# Reading a Helical Binder Interface Edit by Edit

Target, the DUF1311 domain-containing protein from Salmonella enterica: MKKALILCLMFSFSSMADQYSACIDKSDGVTSNIRDCDVQEMERLDHLLNKAYKHIINELKQNEQPEQVNRLKEAQRAWLKYRDANCGFIYSETGGTIDLLNGDGCIIEMTKDRAKQLEEFAEQYD

Starting binder, a two-helix minibinder: QDLDKFTEEERERFFERHLNYKISQYKFYFADDDDDDEDEEELEELIQELKDFMKEIYDNFFKKQQ

Predicted starting complex, target first:
Amino acid sequence: MKKALILCLMFSFSSMADQYSACIDKSDGVTSNIRDCDVQEMERLDHLLNKAYKHIINELKQNEQPEQVNRLKEAQRAWLKYRDANCGFIYSETGGTIDLLNGDGCIIEMTKDRAKQLEEFAEQYD
Amino acid sequence: QDLDKFTEEERERFFERHLNYKISQYKFYFADDDDDDEDEEELEELIQELKDFMKEIYDNFFKKQQ
């Protein structure tokens, strides 16, 4: 149990969480450095999200389901607008610099959640 | 905690990179249709809205640093 758990955690940390966490640790709490880490994480999560989306779209096209292609496209367009509006509220909450960091966190968490959702949908084709 | 002042270089870097991230994502989902001029026009409107919003936030922040 301990050895299997340790191996699982070490592998997961190395490939997913450790890169962002390590960047944050190197920031020393400096806002500009934290924001560099945030945008790097946003870009990584976009890659995951876009990959899952394209996987589903390609499968739907091959299965000749054009109506489902359109529905997922419109869902993603609506989600993107919703994410930016929702996090835009956070980016404007106090008018201080902390809003930038909290808004970045909002983008990161919502994009992470949506990517997981689409990856779960994509699994039905594997 | 009070946060660090941004230099002019840092301000421009953050504006460009964070804006470019959002533009790239909007282009990915809204410019995906072949020959759809309506999507291109909507994309231009969304990009302008992003620019306006980010300018508003950054202008307010940098006024407070003055």

R77 was the target residue that drew the most varied company. In the starting model, the binder's D39 formed a salt bridge with it, F30 lay against it, and the backbone of Y29 hydrogen-bonded to it. Around it the site mixed charged residues (R35, D46, K81, D84) with greasy or aromatic ones (Y53, L80, Y91, L100). The binder met this surface with an N-terminal loop, helix 1 and helix 2.

All structures and binding outcomes here were computed, not measured. Each design applied its edits to the parent, the best design so far, and replaced it only if predicted to bind better.

## 1. F6Y/R17L/Y26F/L50F

Here F6Y/R17L/Y26F/L50F was examined; predicted binding was strongly diminished. In the parent, loop residue F6 contacted T31, S32 and L100. On helix 1, R17 paired with E43, and Y26 hydrogen-bonded to D84. L50, on helix 2, only grazed D84. The edited complex had no reliable modelled placement, so new contacts cannot be read. Losing R17's charge opposite E43 may have contributed.

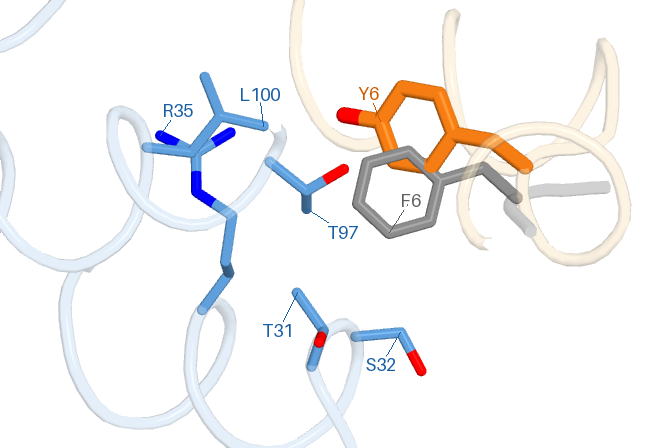
Close-up of F6Y laid onto the earlier design's pose, with the old side chain gray, the new one orange, and target residues T31, S32, R35, T97 and L100 blue. Each close-up shows one of several predicted models, with close polar atoms joined by dashes; some don't hold up in repeat predictions, and the text doesn't count them.

## 2. L3N/Y29L/L50H/Y58F

Assessed: L3N/Y29L/L50H/Y58F; the binder was predicted to underperform the parent by a wide margin. In the loop, N3 lost L3's contacts with T31 and T97. On helix 1, L29 still touched Y53 and Q76 but lost the hydrogen bonds to N50 and Q76. On helix 2, H50 gained a hydrogen bond to D84, while F58 lost the one Y58 made to R35. The missing tyrosine hydroxyls probably cost more than H50 returned.

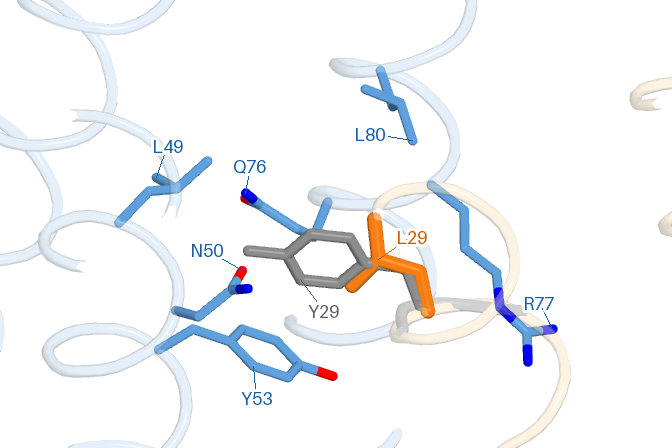
Close-up of Y29L beside target residues L49, N50, Y53, Q76, R77 and L80.

## 3. E10S/L50T

Mutant: E10S/L50T; predicted classification: affinity-reducing, by a plain margin. E10, on helix 1, had hydrogen-bonded to S32; the shorter S10 made only slight contact there. On helix 2, T50 gave up L50's faint touch on D84, and the unedited Y26 also lost its packing against D84. The shorter reach of serine is a likely factor, though the two edits were not separated.

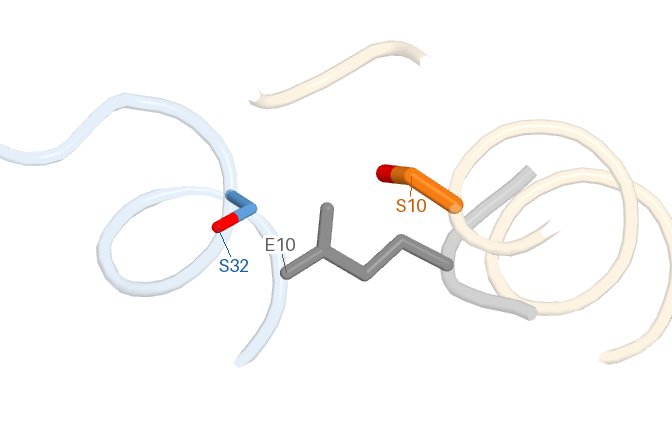
Close-up of E10S beside target residue S32.

## 4. Y29E/Y58E

It seemed that Y29E/Y58E, placed in the parent, was highly unfavorable to predicted binding. Y29 had lain against N50, Y53 and Q76 from helix 1, and Y58 had hydrogen-bonded to R35 from helix 2. With both as glutamates, the model gave no dependable pose. A charged side chain probably suits the aromatic Y53 poorly, but glutamate near R35 should have been compatible in charge, so the contacts leave the loss only partly explained.

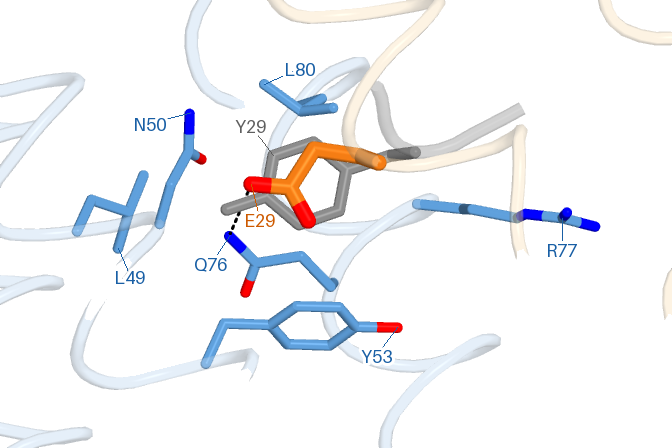
Close-up of Y29E beside target residues L49, N50, Y53, Q76, R77 and L80.

## 5. L3K/F61I

Here L3K/F61I was examined; predicted binding was enhanced, and this design became the parent. In the loop, K3 hydrogen-bonded to the backbone of D28, lay against V30, and shared a backbone-to-backbone hydrogen bond with T31. Near the end of helix 2, F61 had touched only T97; I61 reached G95, G96, T97 and L100. Polar reach at 3 and a compact greasy fit at 61 may both have helped, but their shares are unknown.

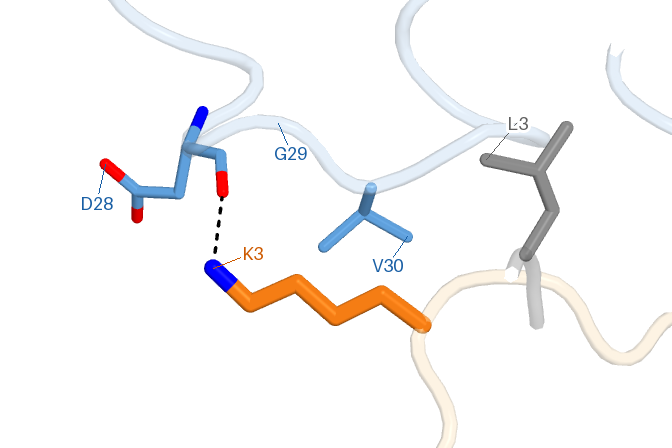
Close-up of L3K, the old binder laid onto the new pose, beside target residues D28, G29 and V30.

## 6. I57T/I61F

Assessed: I57T/I61F; the binder was predicted to underperform the parent. On helix 2, I57 had packed against Y91, whereas T57 made only light contact with Y91 and S92. F61 kept G96, T97 and L100 but lost G95. In the loop, K3 lost its hydrogen bond to the D28 backbone. Threonine's smaller greasy surface may have weakened the Y91 contact.

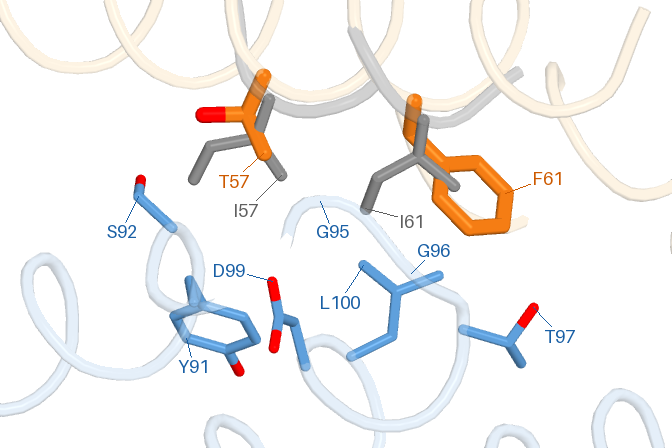
Close-up of I61F and I57T beside target residues Y91, S92, G95, G96, T97, D99 and L100.

## 7. K3W/H18F/L46R/I57K

Mutant: K3W/H18F/L46R/I57K; predicted classification: strongly affinity-reducing. W3 kept only T31. On helix 1, F18 held R35, V39 and M42 and added D104, but lost H18's hydrogen bond to R35. On helix 2, K57 gained a salt bridge with D99, while R46 sat beside K81, positive against positive. That repulsion may have outweighed K57's gain, though four edits moved together.

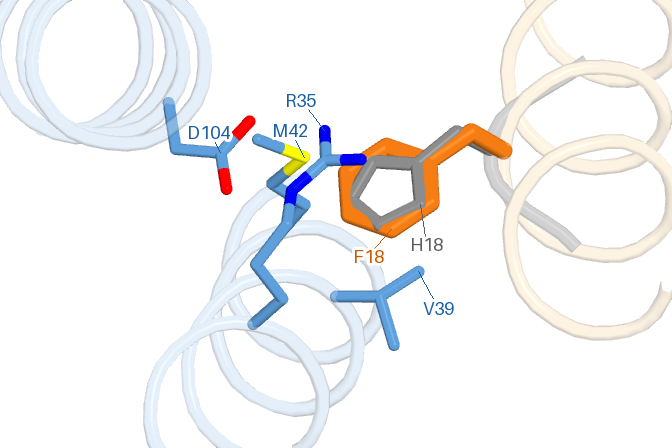
Close-up of H18F beside target residues R35, V39, M42 and D104.

## 8. F6A/F14A/L46F/F53H

It seemed that F6A/F14A/L46F/F53H, placed in the parent, was unfavorable to predicted binding. F6 had touched T31, S32, R35, T97 and L100; A6 merely brushed S32. On helix 1, A14 lost F14's contacts with S32, R35 and D36. On helix 2, F46 stayed against K81 and H53 against G88. The loss of two large aromatic surfaces is a plausible main cause.

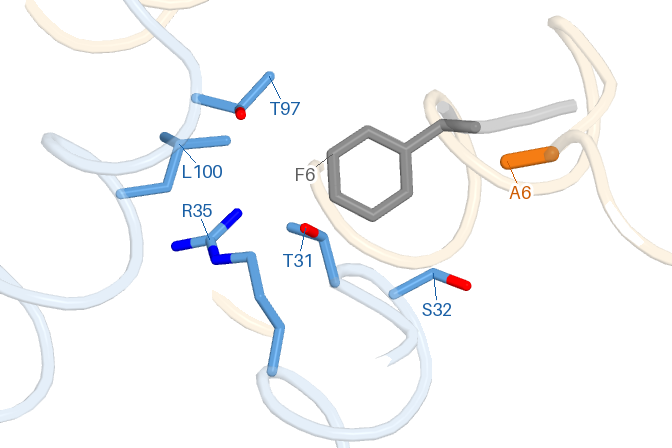
Close-up of F6A beside target residues T31, S32, R35, T97 and L100.

## 9. Y21F/F30Y

Here Y21F/F30Y was examined; predicted binding was essentially unaffected. Both positions lie on helix 1. F21 kept M42, E43 and D46 but lost I107 and the hydrogen bond to R83. Y30 kept its packing against R77 while losing K81 and a backbone hydrogen bond to R77. The aromatic faces that remained may have been enough. The parent did not change.

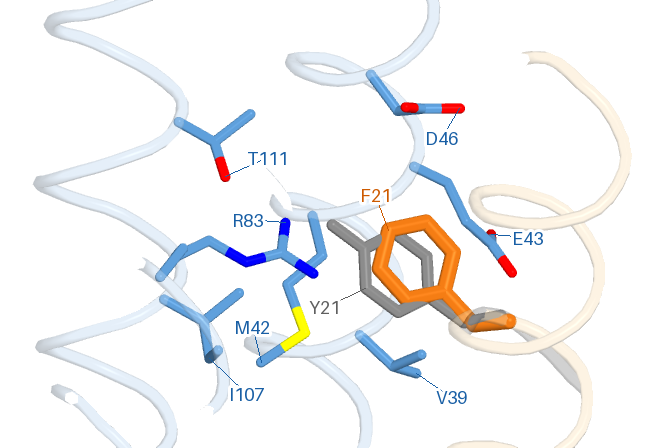
Close-up of Y21F beside target residues V39, M42, E43, D46, R83, I107 and T111.

## 10. D4T/H18Y/Y21F/F30Y

Assessed: D4T/H18Y/Y21F/F30Y; the binder was predicted to outperform the parent, and it became the new one. Y18 still packed against R35, V39 and M42, now hydrogen-bonded to the R35 backbone, and added both packing and a hydrogen bond at D104. In the loop, T4 lost D4's hydrogen bond to T31, while nearby K3 gained a salt bridge with D28. Since Y21F/F30Y alone had changed little, the gain probably came from D4T and H18Y, singly or together.

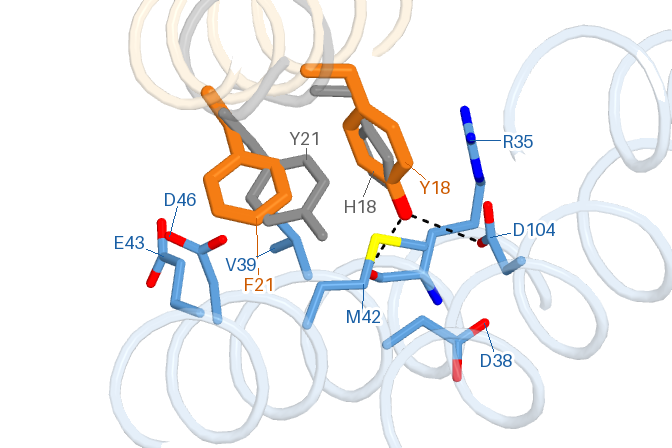
Close-up of H18Y and Y21F beside target residues R35, D38, V39, M42, E43, D46 and D104.

## 11. F28L/Y29Q/D33I/I61V

Mutant: F28L/Y29Q/D33I/I61V; predicted classification: affinity-reducing. On helix 1, L28 kept N50 but lost Y53 and K54, and Q29 kept Q76 but lost Y53 and its side-chain hydrogen bonds. In the loop between helices, I33 newly touched R77. On helix 2, V61 lost G95. Two aromatic partners for Y53 had gone, a likely contributor.

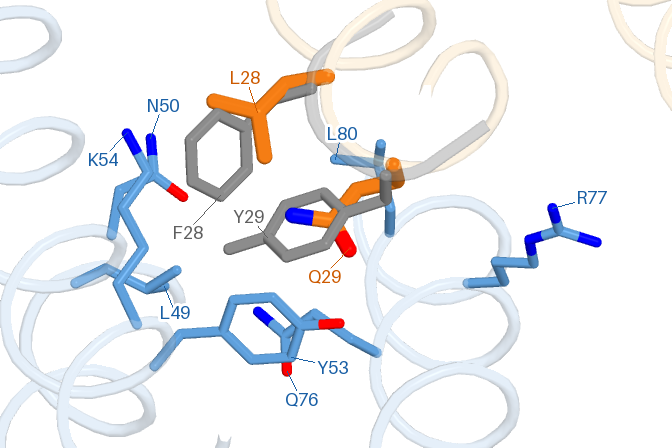
Close-up of Y29Q and F28L beside target residues L49, N50, Y53, K54, Q76, R77 and L80.

## 12. K3L/L46T/Y58L/I61W

It seemed that K3L/L46T/Y58L/I61W, placed in the parent, was highly unfavorable to predicted binding. L3 lost every steady contact, including the salt bridge with D28. On helix 2, L58 lost the hydrogen bond to R35, T46 still met K81, and W61 gained a hydrogen bond to T97 but lost G95. Swapping lysine for an uncharged side chain near D28 probably hurt.

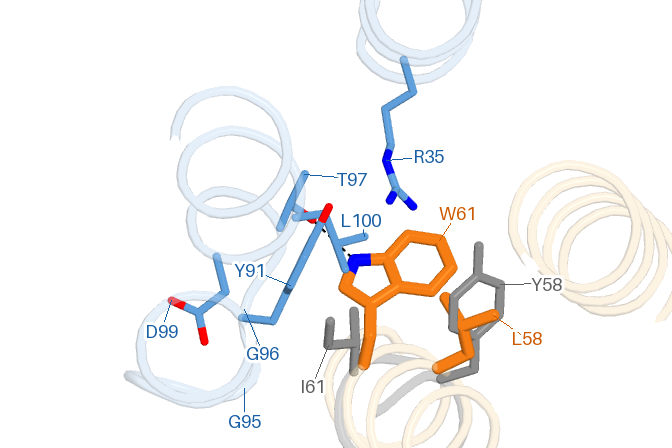
Close-up of I61W and Y58L beside target residues R35, Y91, G95, G96, T97, D99 and L100.

## 13. Y18D/Q25D/Y29V/K64Y

Here Y18D/Q25D/Y29V/K64Y was examined; predicted binding was diminished. On helix 1, D18 formed a salt bridge with R35 but lost V39, M42 and D104. D25 paired with R83 yet sat near the like-charged D46. V29 lost the hydrogen bonds to N50 and Q76. On helix 2, Y64 gained G95. The new salt bridges probably did not repay the lost aromatic surface.

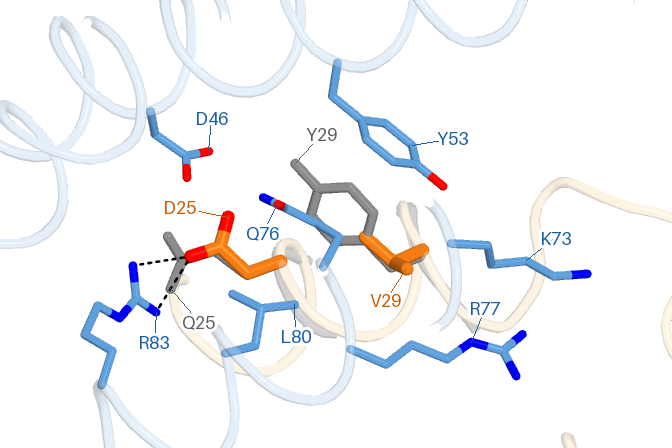
Close-up of Y29V and Q25D beside target residues D46, Y53, K73, Q76, R77, L80 and R83.

## 14. F14N/D39S

Assessed: F14N/D39S; the binder was predicted to perform like the parent, which stayed in place. On helix 1, N14 lost S32 and D36 but hydrogen-bonded to R35. On helix 2, S39 gave up D39's salt bridge with R77 and only skimmed it. N14's polar contact may have offset part of the loss.

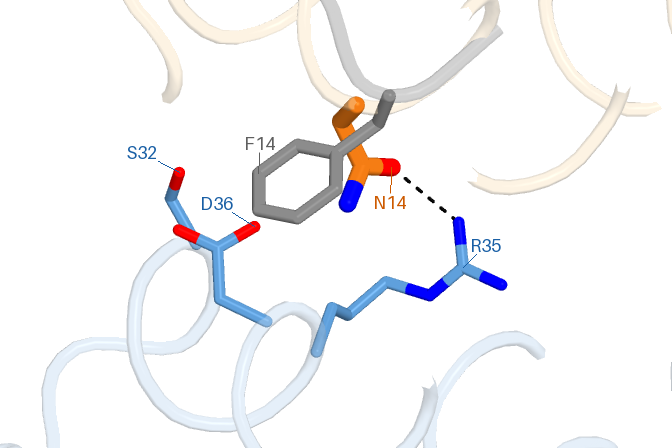
Close-up of F14N beside target residues S32, R35 and D36.

## 15. Y30H/L46F

Mutant: Y30H/L46F; predicted classification: strongly affinity-reducing. H30, on helix 1, still packed against R77, while F46, on helix 2, lost steady contact with K81. F14 also shifted, losing S32 and D36 but gaining V39. These changes look too modest to explain so large a drop.

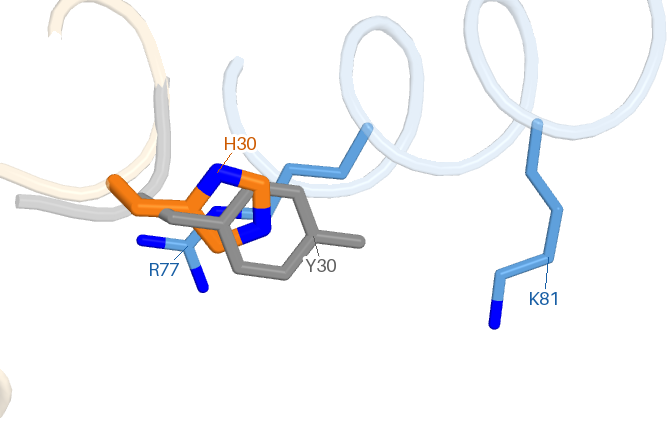
Close-up of Y30H beside target residues R77 and K81.

## 16. K3R/T4N/Y26F/I57V

It seemed that K3R/T4N/Y26F/I57V, placed in the parent, was unfavorable to predicted binding. In the loop, R3 lost all of K3's steady contacts despite keeping the positive charge, and N4 still touched T31 only lightly. On helix 1, F26 kept L80 but lost D84 and both hydrogen bonds. On helix 2, V57 still met Y91. The missing hydroxyl at 26 is one likely cost.

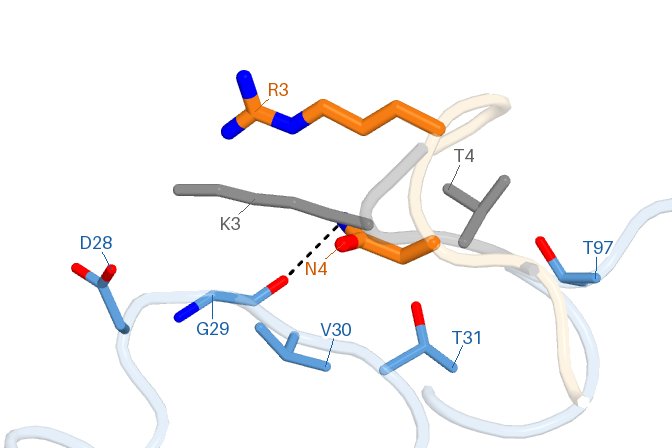
Close-up of K3R and T4N beside target residues D28, G29, V30, T31 and T97.

## 17. K22D/L46W

Here K22D/L46W was examined; predicted binding was strongly diminished. On helix 1, K22 had formed a salt bridge with D84, though it also sat near the like-charged R83. L46, on helix 2, had packed against K81. The edited model offered no trustworthy pose. An aspartate at 22 would probably have repelled D84.

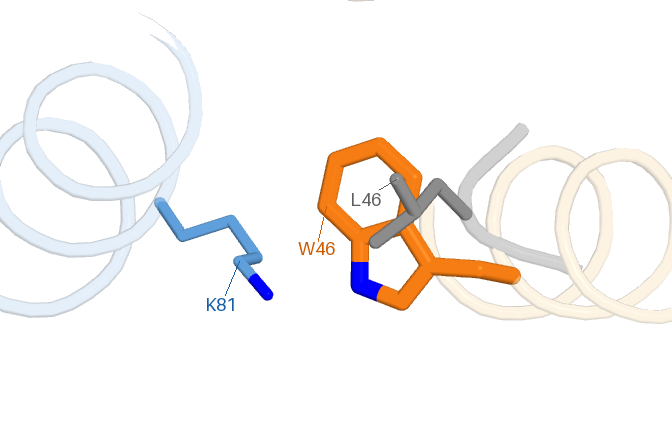
Close-up of L46W, laid onto the earlier design's pose, beside target residue K81.

## 18. F14Y/L46A

Assessed: F14Y/L46A; the binder was predicted to underperform the parent. On helix 1, Y14 lost R35 but gained hydrogen bonds to D36 and the S32 backbone. On helix 2, A46 hardly reached K81, and the neighboring E42 lost its salt bridge with K81. The smaller alanine may therefore have mattered more than the change at 14.

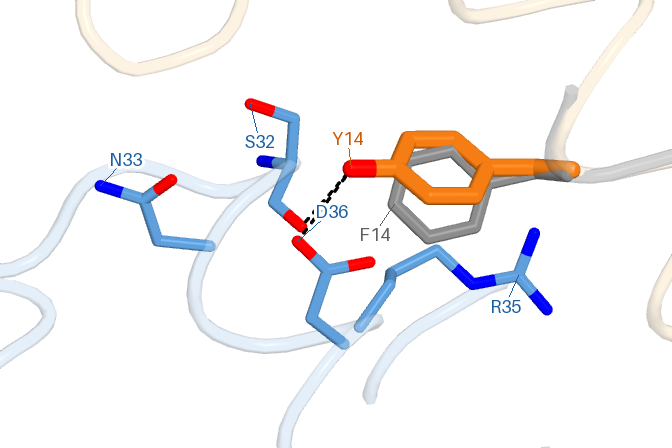
Close-up of F14Y beside target residues S32, N33, R35 and D36.

## 19. F6V/Y29R/I57T/Y58R

Mutant: F6V/Y29R/I57T/Y58R; predicted classification: strongly affinity-reducing. In the loop, V6 kept only T31. On helix 1, R29 kept a hydrogen bond to N50 but lost Y53 and Q76. On helix 2, T57 touched Y91 weakly, and R58 lost R35, where like charges would probably repel. I61 also lost G95, G96 and T97.

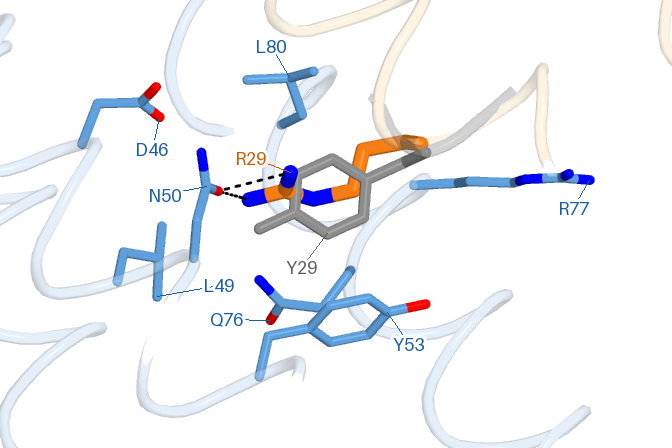
Close-up of Y29R beside target residues D46, L49, N50, Y53, Q76, R77 and L80.

## The best design

The best design was the parent set by D4T/H18Y/Y21F/F30Y, which also carried L3K/F61I. It was predicted to bind far better than the starting binder.

Final binder: QDKTKFTEEERERFFERYLNFKISQYKFYYADDDDDDEDEEELEELIQELKDFMKEIYDNIFKKQQ

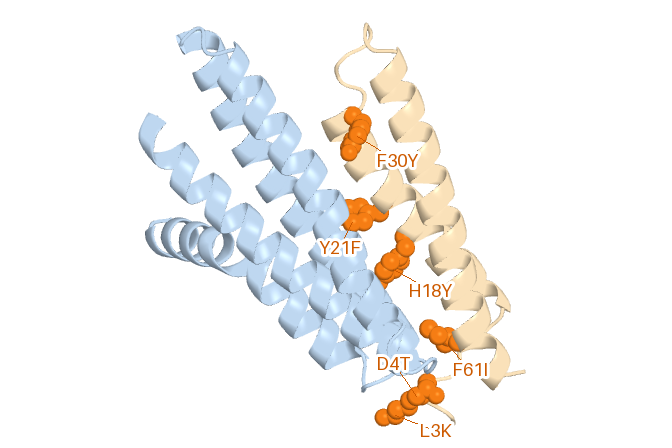
The whole final complex, with the target pale blue, the binder pale orange, and side chains that differ from the start shown as orange spheres.

## What this target wants from a binder

The predictions favor a loop that ends in lysine at 3, near D28, and phenylalanine at 6, against T31 and L100. Arginine at 3 did not keep lysine's contacts, so charge alone seems insufficient.

On helix 1, they favor tyrosine at 18, which joins packing to hydrogen bonds at R35 and D104, and tyrosine at 29, beside Y53, N50 and Q76. Tyrosine at 26 and lysine at 22 both suit D84. Position 21 accepted phenylalanine and position 30 tyrosine; position 14 looked more tolerant, since asparagine there came with little change.

On helix 2, they favor leucine at 46 against K81, isoleucine at 57 against Y91, tyrosine at 58 for R35, and isoleucine at 61 by the G95–T97 stretch and L100. Phenylalanine, valine and tryptophan at 61 all appeared in weaker designs.

What to avoid is positive charge beside R35 or K81, acid facing D84, and trading the tyrosines at 29 and 58 for side chains that lose their hydrogen bonds. Most of these edits were tested in groups, so each lesson about a single position remains provisional.